Researcher: The target is a bacterial GIY-YIG domain-containing protein: MYYIYIIKCEGDLLYTGITTDVERRMDEHFGRTDKCAKFTRSHRALSLEALWSCPDRSLASRLEYRIKQLTKPKKLRLITDNSLFAELFGSDEAGLYRREDIQRSRYVRE

The starting antibody Fv, with its heavy chain (HC) and light chain (LC) each numbered sequentially, is: VH: EVQLVQSGAEVKKPGSSVKVSCKASGGSFSEVATSWVRQAPGQGLEWMGAIILIPDFANYAQKFQGRVTITADESTSTAYMELSSLRSEDTAVYYCARPEGYNPYLAYWGQGTLVTVSS VL: NFMLTQPHSVSESPGKTVTISCTRSSGRIDLFDVQWYQQRPGSAPTTVIYEDDERPSGVPDRFSGSIDSSSNSASLTISGLKTEDEADYYCQSETSRFIYYVFGGGTKLTVL

Structure prediction before any mutation:
């Protein structure tokens, strides 16, 4: 299972990435370990904002690319309203992804 | 600065194929899409398709599906567009174009390659 | 399967303001970025607006872009028209498909 995520960082910035292990990757970003992204080394990770899953790496890489193409206002709309997913990325492709519930995640903080 | 240099003009007969090259210098090659856009004499711009290597994907405009093949060679930083079963209506200037990073706009354009199809 | 419709031509006098429209036939124009390209005769296109209303470095601020969700259209506005603005202008947007772009039919701007 592959995951695509958006995290909020210092400076009101958003970071998008993929992983096969959400807990490990969030620990790396939020703990700023040697394995975190260059971006989160210089911009502290503040909260996990969105998470999707899909069955293969190609689908994960595509969604990562498409989210990175979005302007910040459109990313924020997608974070708050997942019904836009199918309009942005197409109904057929939208069925290949699942929006994961992160309400109980320890990385969703104030 | 990204620069895109295309292969030279070609004269082709109907029913043949053409392969136009587009060599990129500067910037990341594999993580940025390369589009092909054509313009027939006196006509508008027409998007033909694009390729990106990371993620590995190619897509084509419906009009050209089945006749166009777009490929790329990371080792030479060169993209290719091959159009088969040429007709006189395919006479056009063919451009390659690339965005800057993830932006969906075509920031960089090649000089264009004139392909003339005449019987 | 959508079209971007532009007027074939527009004209205006130097120093005045012109607006070129770009109407999307299906899908929401506010969900997909609109780009505008300028093309002079014999040259490749160059970008004058990206992401609906952003200007690349070196493009003067008399070029502006806007979106009208109610008419499902985008507009390129050029104020303080100069004779060098005489060119063809194309809008471009994308679909919900991964890496799939559509150009408008183009508008010839004449500066009289």
């Amino acid at each position: 299972m592959y995951y695509i995520y958006i995290i909020k960082c210092e400076g009101d910035l958003l970071y998008t990435g993929i992983t096969t292990d959400v807990e490990r990757r969030m620990d790396e970003h939020f703990g700023r370990t040697d394995k975190c992204a260059k971006f989160t080394r210089s911009h502290r990770a503040l909260s996990l904002e969105a998470l999707w899953s899909c069955p293969d790496r190609s689908l994960a890489s595509r969604l990562e690319y498409r989210i990175k193409q979005l302007t910040k206002p459109k990313k924020l709309r997608l974070i708050t309203d997942n019904s836009l997913f199918a309009e942005l990325f197409g109904s057929d492709e939208a069925g290949l992804y699942r929006r994961e519930d992160i309400q109980r995640s320890r990385y969703v903080r104030e | 600065e990204v620069q895109l240099v295309q292969s030279g003009a070609e004269v082709k007969k109907p029913g043949s194929s053409v392969k136009v090259s587009c060599k990129a210098s500067g910037g990341s090659f594999s993580e940025v899409a390369t589009s092909w856009v054509r313009q027939a004499p006196g006509q508008g711009l027409e998007w033909m398709g694009a390729i990106i290597l990371i993620p590995d994907f190619a897509n084509y405009a419906q009009k050209f599906q089945g006749r166009v093949t777009i490929t790329a060679d990371e080792s030479t930083s060169t993209a290719y567009m091959e159009l088969s079963s040429l007709r006189s209506e395919d006479t056009a200037v063919y451009y390659c174009a690339r965005p800057e990073g993830y932006n969906p706009y075509l920031a960089y354009w090649g000089q264009g390659t004139l392909v003339t199809v005449s019987s | 399967n959508f079209m971007l419709t532009q007027p074939h031509s527009v004209s205006e006098s130097p120093g005045k303001t012109v607006t070129i429209s770009c109407t999307r036939s299906s899908g929401r124009i506010d969900l997909f970025d609109v780009q505008w390209y300028q093309q002079r005769p014999g040259s490749a296109p160059t970008t004058v607006i990206y992401e609906d209303d952003e200007r690349p470095s070196g493009v003067p601020d008399r070029f502006s872009g806007s979106i009208d969700s109610s008419s499902n259209s985008a507009s390129l506005t050029i104020s303080g028209l100069k004779t060098e603005d005489e060119a063809d202008y194309y809008c471009q947007s994308e679909t919900s498909r991964f890496i799939y772009y559509v150009f408008g039919g183009g508008t010839k701007l004449t500066v009289l």

Modeller: All structures here, and all verdicts on whether binding rises, falls or holds, are computed rather than measured.

Researcher: The first trial is LC R28H+L31R+F98Q, in CDR-L1 and CDR-L3. How does it fare?

Modeller: It scores far below the starting design, which remains the current lead. Beforehand, LC Arg28 forms a salt bridge with target Glu87, LC Leu31 rests against target Glu87 and Leu88, and LC Phe98 lies against target Arg62, Tyr65 and Arg66. The variant cannot be placed reliably on the target, so its contacts are unknown. Making two hydrophobic side chains polar may cost packing, but no single replacement can be blamed.

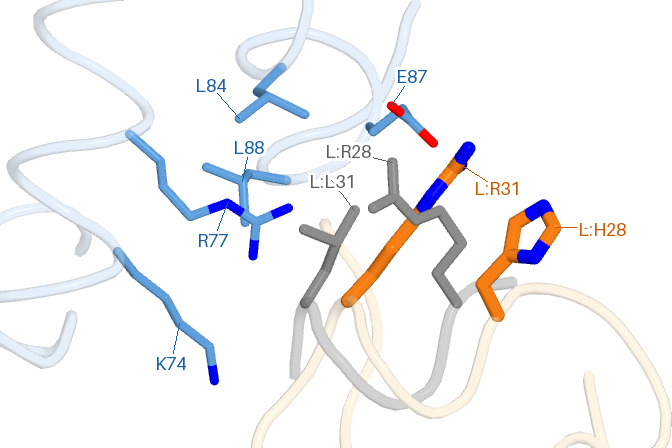
LC L31R+R28H, with the variant overlaid on the earlier pose, near target Arg77, Glu87 and Leu88 (old side chains gray, new ones orange, target residues blue). In every panel, a dashed line is a polar contact in that particular model; a bond that most other predictions lack is treated as absent in the text.

Researcher: What about LC F32D+D33A+Y101V, in the same two loops?

Modeller: Predicted affinity is far lower, and the replacements are dropped. In the current lead, LC Phe32 packs against target Leu88, LC Asp33 pairs with target Lys74, and LC Tyr101 only grazes target Gln69. No dependable model of the new complex emerges. Putting a carboxylate beside a leucine while removing a lysine's charge partner is plausibly costly, though these effects cannot be separated.

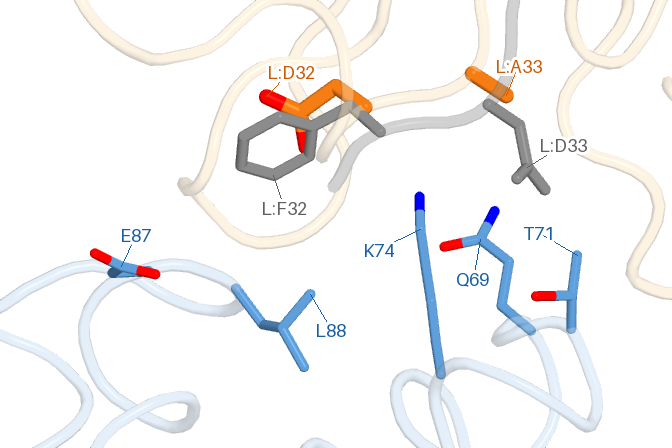
LC F32D+D33A, with target residues including Lys74, Glu87 and Leu88.

Researcher: What does LC R97K do in CDR-L3?

Modeller: Predicted affinity is about unchanged, so LC Arg97 stays. Arginine and lysine both make only glancing contact with target Arg66, and keeping the positive charge at such a peripheral site probably disturbs little. Elsewhere, LC Leu31 gains a backbone hydrogen bond with target Lys74, without evident benefit.

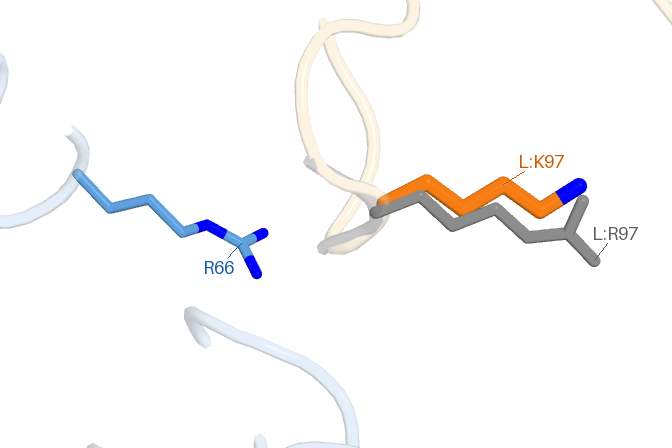
LC R97K beside target Arg66.

Researcher: And LC F32T by itself, in CDR-L1?

Modeller: Predicted affinity decreases sharply, and the current lead stands. LC Thr32 makes a backbone hydrogen bond with target Lys74, but the phenylalanine's packing against target Leu88 is gone. I infer that a small polar residue cannot stand in for the ring covering that leucine. This also fits the earlier trial that included aspartate here.

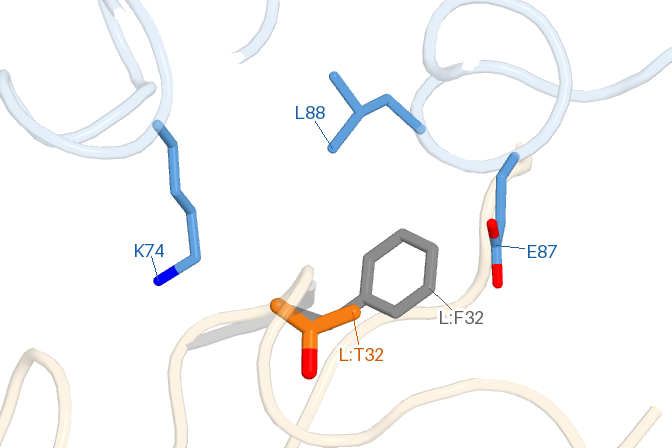
LC F32T with target Lys74, Glu87 and Leu88.

Researcher: How does HC Y102M in CDR-H3 do together with LC L31D+E51L, in CDR-L1 and CDR-L2?

Modeller: The combination scores far below the current lead and is discarded. HC Tyr102 originally lies across target Tyr65, Lys68 and Gln69, with a backbone hydrogen bond to that glutamine. LC Leu31 contacts target Glu87 and Leu88, and LC Glu51 touches target Thr71. The variant's placement is too uncertain to read contacts from. Methionine lacks the broad ring, and aspartate could repel target Glu87, but either explanation is conjecture.

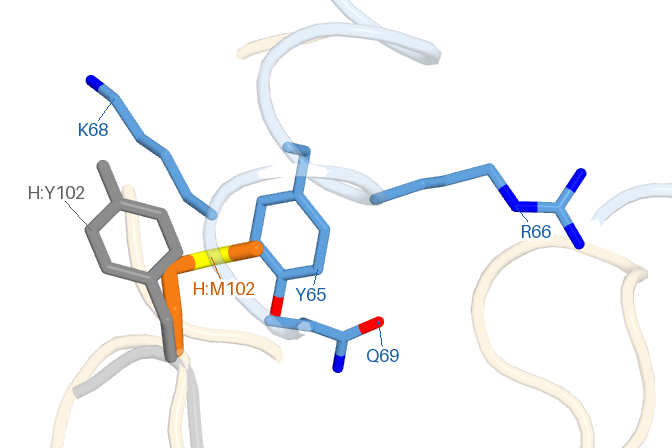
HC Y102M, with the variant overlaid on the earlier pose, near target Tyr65, Arg66, Lys68 and Gln69.

Researcher: LC R28E reverses a charge in CDR-L1. What follows?

Modeller: It scores about level with the current lead and is not kept. LC Arg28 has a salt bridge to target Glu87 but also sits near the positive target Arg77. Glutamate gives up the bridge and faces a like charge in target Glu87 instead. Meanwhile, HC Pro55 gains contact with target Arg62, and LC Leu31 loses its packing with target Leu88 while gaining a backbone hydrogen bond with target Lys74. With both charges nearby on the target, neither sign may have much advantage here.

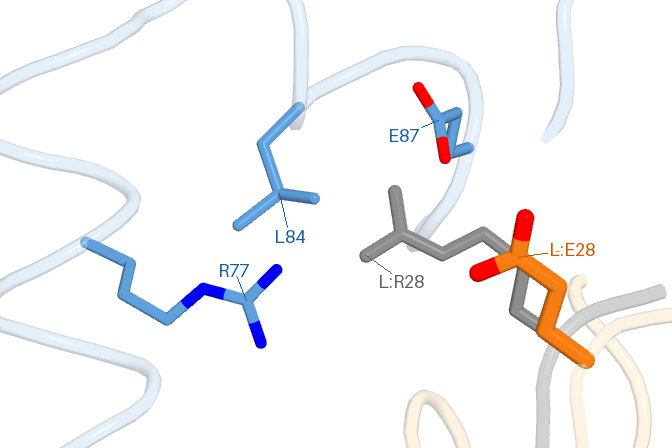
LC R28E with target Arg77, Leu84 and Glu87.

Researcher: What happens with LC D30Y, further along that loop?

Modeller: Predicted affinity holds roughly steady, and LC Asp30 is retained. Its salt bridge with target Arg77 disappears in the variant, while LC Tyr30 and LC Leu31 both gain backbone hydrogen bonds with target Lys74. LC Arg28 is also no longer close to target Arg77. Either these changes offset the lost bridge, or the bridge contributes little to begin with.

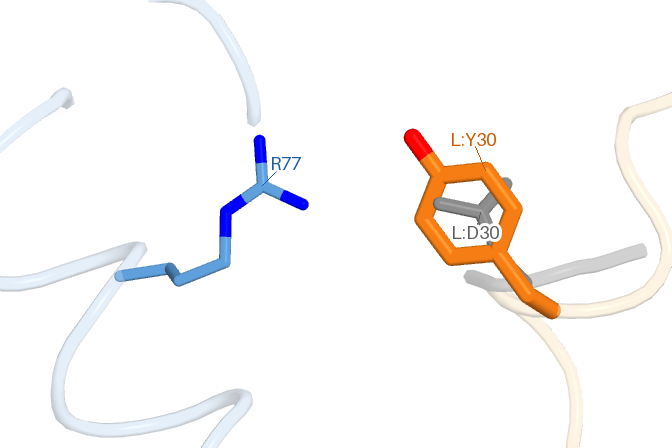
LC D30Y beside target Arg77.

Researcher: How about HC P55L, in CDR-H2?

Modeller: Predicted affinity increases, and this variant becomes the current lead. Leucine sits against target Ser61 and Tyr65, the same helical residues that proline touches. The new contact is elsewhere: a backbone hydrogen bond between HC Glu31 and target Tyr65. Leucine may fill the space better, or removing proline's backbone constraint may let the neighbouring loops settle around that tyrosine.

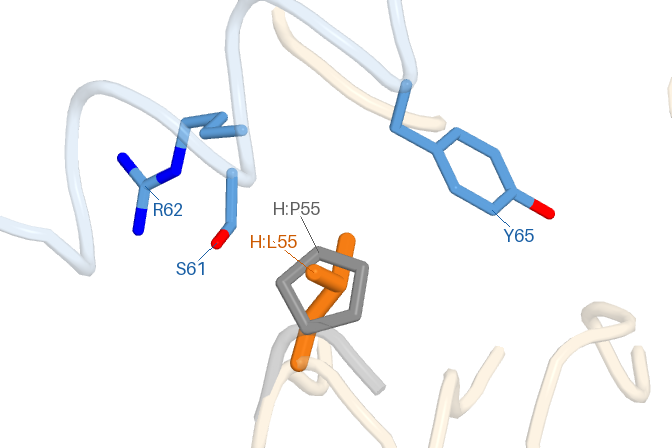
HC P55L with target Ser61, Arg62 and Tyr65.

Researcher: On that background, what is the effect of LC S96N, in CDR-L3?

Modeller: There is no appreciable change in predicted affinity, so the serine stays. Both residues make a backbone hydrogen bond with target Arg66 and lean against target Phe89. The longer asparagine also reaches target Gly90, but that extra contact apparently adds little.

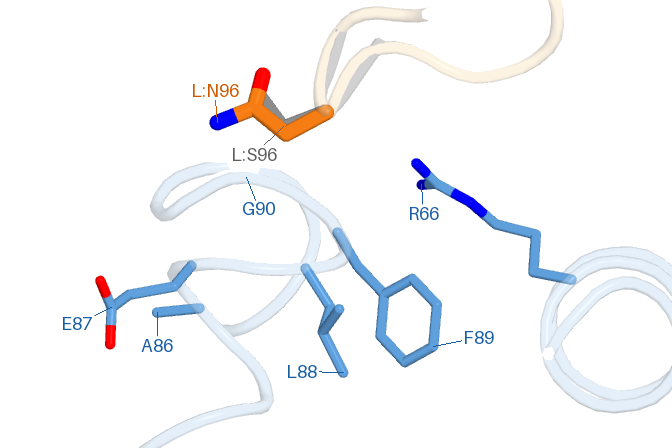
LC S96N with target residues including Arg66, Phe89 and Gly90.

Researcher: And HC P104T, in CDR-H3?

Modeller: It scores above the current lead and is carried forward alongside HC P55L. The proline has no persistent contact with the target, whereas threonine packs against target Gln69, which HC Tyr102 already engages. Fuller coverage of that glutamine is a likely reason, although a less constrained loop could also contribute.

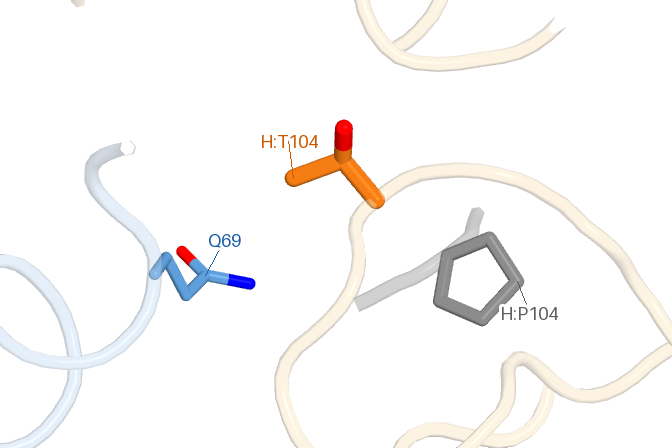
HC P104T beside target Gln69, with the old binder overlaid on the new pose.

Researcher: What does LC S96N do now that HC Thr104 is present?

Modeller: Predicted affinity again stays about the same, and the replacement is left out. As before, asparagine preserves the serine's backbone hydrogen bond with target Arg66 and its contact with target Phe89, and adds target Gly90. The HC change does not seem to alter what this position prefers.

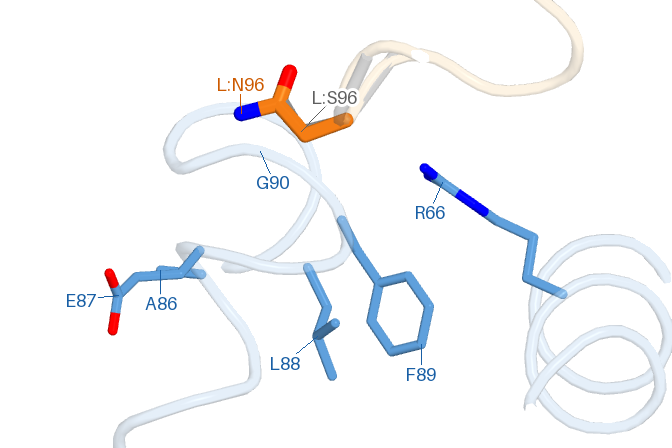
LC S96N near target Arg66 and the stretch from target Ala86 to Gly90.

Researcher: How does LC F98D fare, also in CDR-L3?

Modeller: Predicted affinity is much lower, so LC Phe98 remains. Its ring lies against target Arg62, Tyr65 and Arg66. Aspartate forms salt bridges with both arginines, but keeps packing only with target Arg66 and comes near the negative target Glu93. Elsewhere, LC Asp30 gains a backbone hydrogen bond with target Arg77, and LC Asp52 a salt bridge with target Lys74. The backbone hydrogen bonds linking HC Glu31 to target Tyr65 and LC Leu31 to target Lys74 are lost. Arginine offers flat and aliphatic surfaces as well as charge, and the new ion pairs probably cannot repay the lost aromatic packing and the cost of stripping water from a carboxylate.

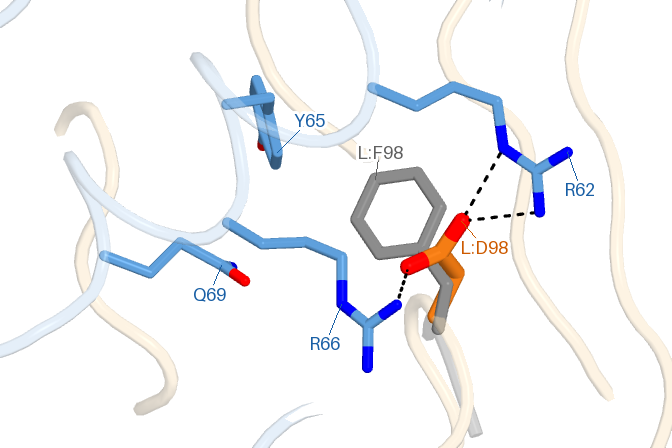
LC F98D with target Arg62, Tyr65, Arg66 and Gln69.

Researcher: What about LC T95S+S96N+I99L, all in that loop?

Modeller: Predicted affinity is higher, and all three replacements join the current lead. LC position 95 has no lasting target contact as threonine or serine. LC Asn96 again adds target Gly90 to the contacts with target Arg66 and Phe89. LC Leu99 loses the isoleucine's faint touch on target Gln69, and LC Leu31 loses its backbone hydrogen bond with target Lys74. These contacts do not explain the gain. Since LC S96N alone is neutral, one or both of the other replacements seem to matter, perhaps through loop shape.

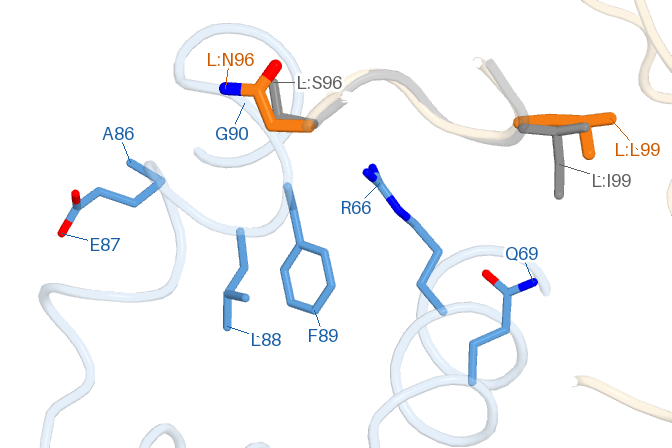
LC S96N+I99L with target residues including Arg66, Gln69, Phe89 and Gly90.

Researcher: What comes of LC I29V, in CDR-L1?

Modeller: It scores on a par with the current lead and is not adopted. Neither side chain keeps contact with the target, and the loop seems to tolerate a slightly smaller branched residue.

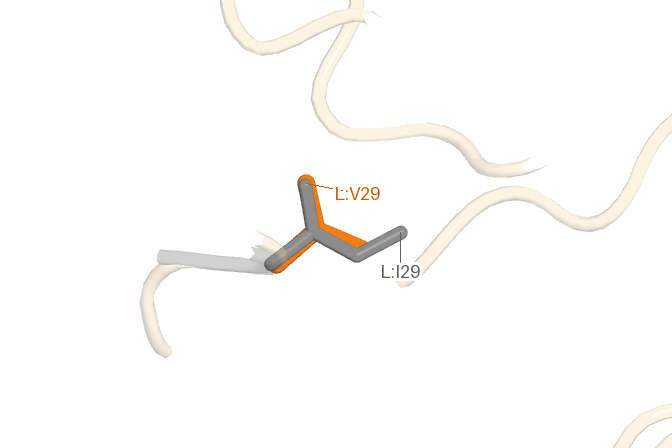
LC I29V, with no target residue close enough to draw.

Researcher: And HC A58T, in CDR-H2?

Modeller: Predicted affinity is essentially unchanged, so the alanine stays. Although neighbouring HC Phe57 rests against target Arg62, neither alanine nor threonine here engages the target, which probably leaves the added bulk and hydroxyl with little to do.

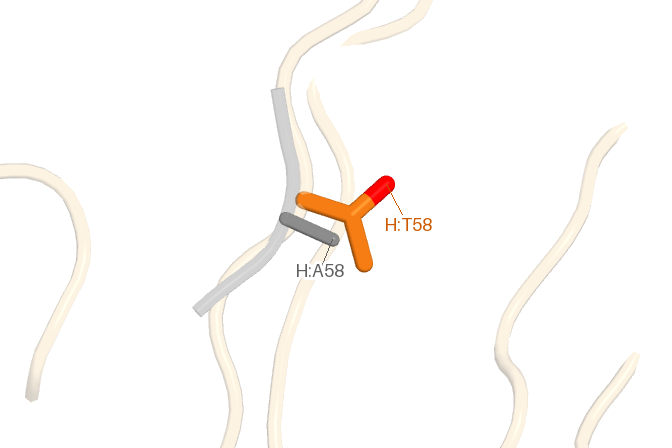
HC A58T, with no target residue near enough to show.

Researcher: How does HC V32M in CDR-H1 do with LC L31F+N96R, in CDR-L1 and CDR-L3?

Modeller: Predicted affinity decreases greatly, and none of them is kept. HC Met32 only brushes target Tyr65, as valine does. LC Phe31 retains contact with target Glu87 and gains a backbone hydrogen bond with target Lys74, but loses target Leu88. LC Arg96 keeps the asparagine's contacts and adds target Glu87. Around them, LC Phe32 also comes off target Leu88, and the salt bridges from LC Arg28 to target Glu87 and LC Asp30 to target Arg77 break. The larger side chains may displace CDR-L1, but the trial cannot say which is responsible.

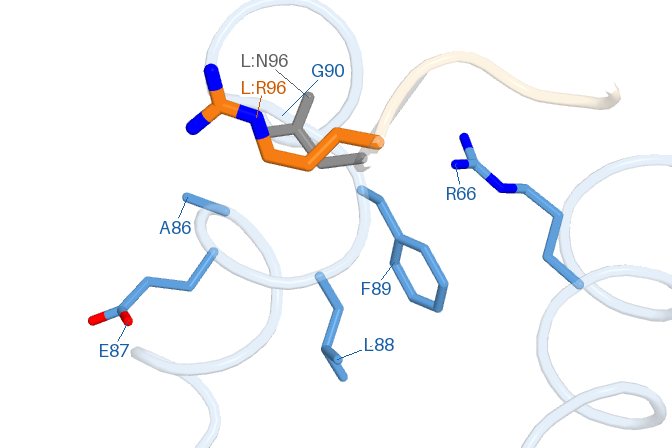
LC N96R with target residues including Arg66, Glu87, Phe89 and Gly90.

Researcher: Which design is best overall?

Modeller: The one carrying HC P55L+P104T and LC T95S+S96N+I99L. Its predicted affinity is far higher than the starting design's, and its interface is modelled with confidence. Its sequence is: VH: EVQLVQSGAEVKKPGSSVKVSCKASGGSFSEVATSWVRQAPGQGLEWMGAIILILDFANYAQKFQGRVTITADESTSTAYMELSSLRSEDTAVYYCARPEGYNTYLAYWGQGTLVTVSS VL: NFMLTQPHSVSESPGKTVTISCTRSSGRIDLFDVQWYQQRPGSAPTTVIYEDDERPSGVPDRFSGSIDSSSNSASLTISGLKTEDEADYYCQSESNRFLYYVFGGGTKLTVL

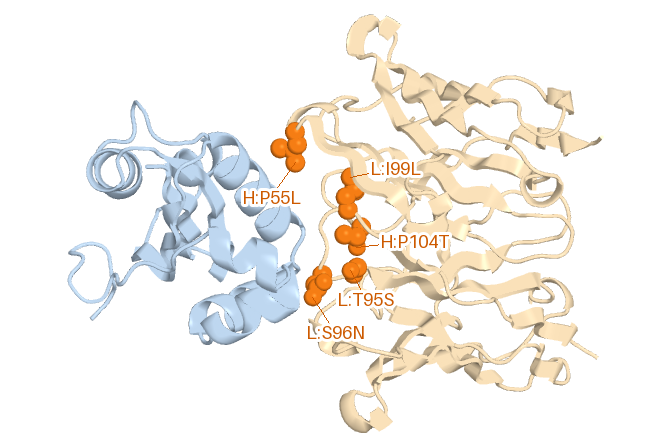
The whole final complex, with the target pale blue, the binder pale orange and the side chains that differ from the start as orange spheres.

Researcher: What does this target want from a binder?

Modeller: The predictions favor aromatic and hydrophobic cover over two patches. On the helical face from target Ser61 to Gln69, that comes from LC Phe98 with HC Ile52, Leu55, Phe57 and Tyr102, supported by the backbone hydrogen bond at HC Glu31. Leucine at HC 55 and threonine at HC 104 are each preferred to proline. On the patch from target Glu87 to Gly90, the favored arrangement keeps LC Phe32 and Leu31 against target Leu88, with a small polar residue at LC 96. Single replacements support the rings at LC 32 and 98, whereas HC Tyr102, LC Leu31, LC Glu51 and the salt bridge from LC Asp33 to target Lys74 are tested only in combinations.

The charges at LC 28 and 30 look negotiable, each taken alone. The predictions argue against changes that pull CDR-L1 away from target Leu88, and against trading an interface ring for a small polar or charged side chain, even one that brings new hydrogen bonds or salt bridges.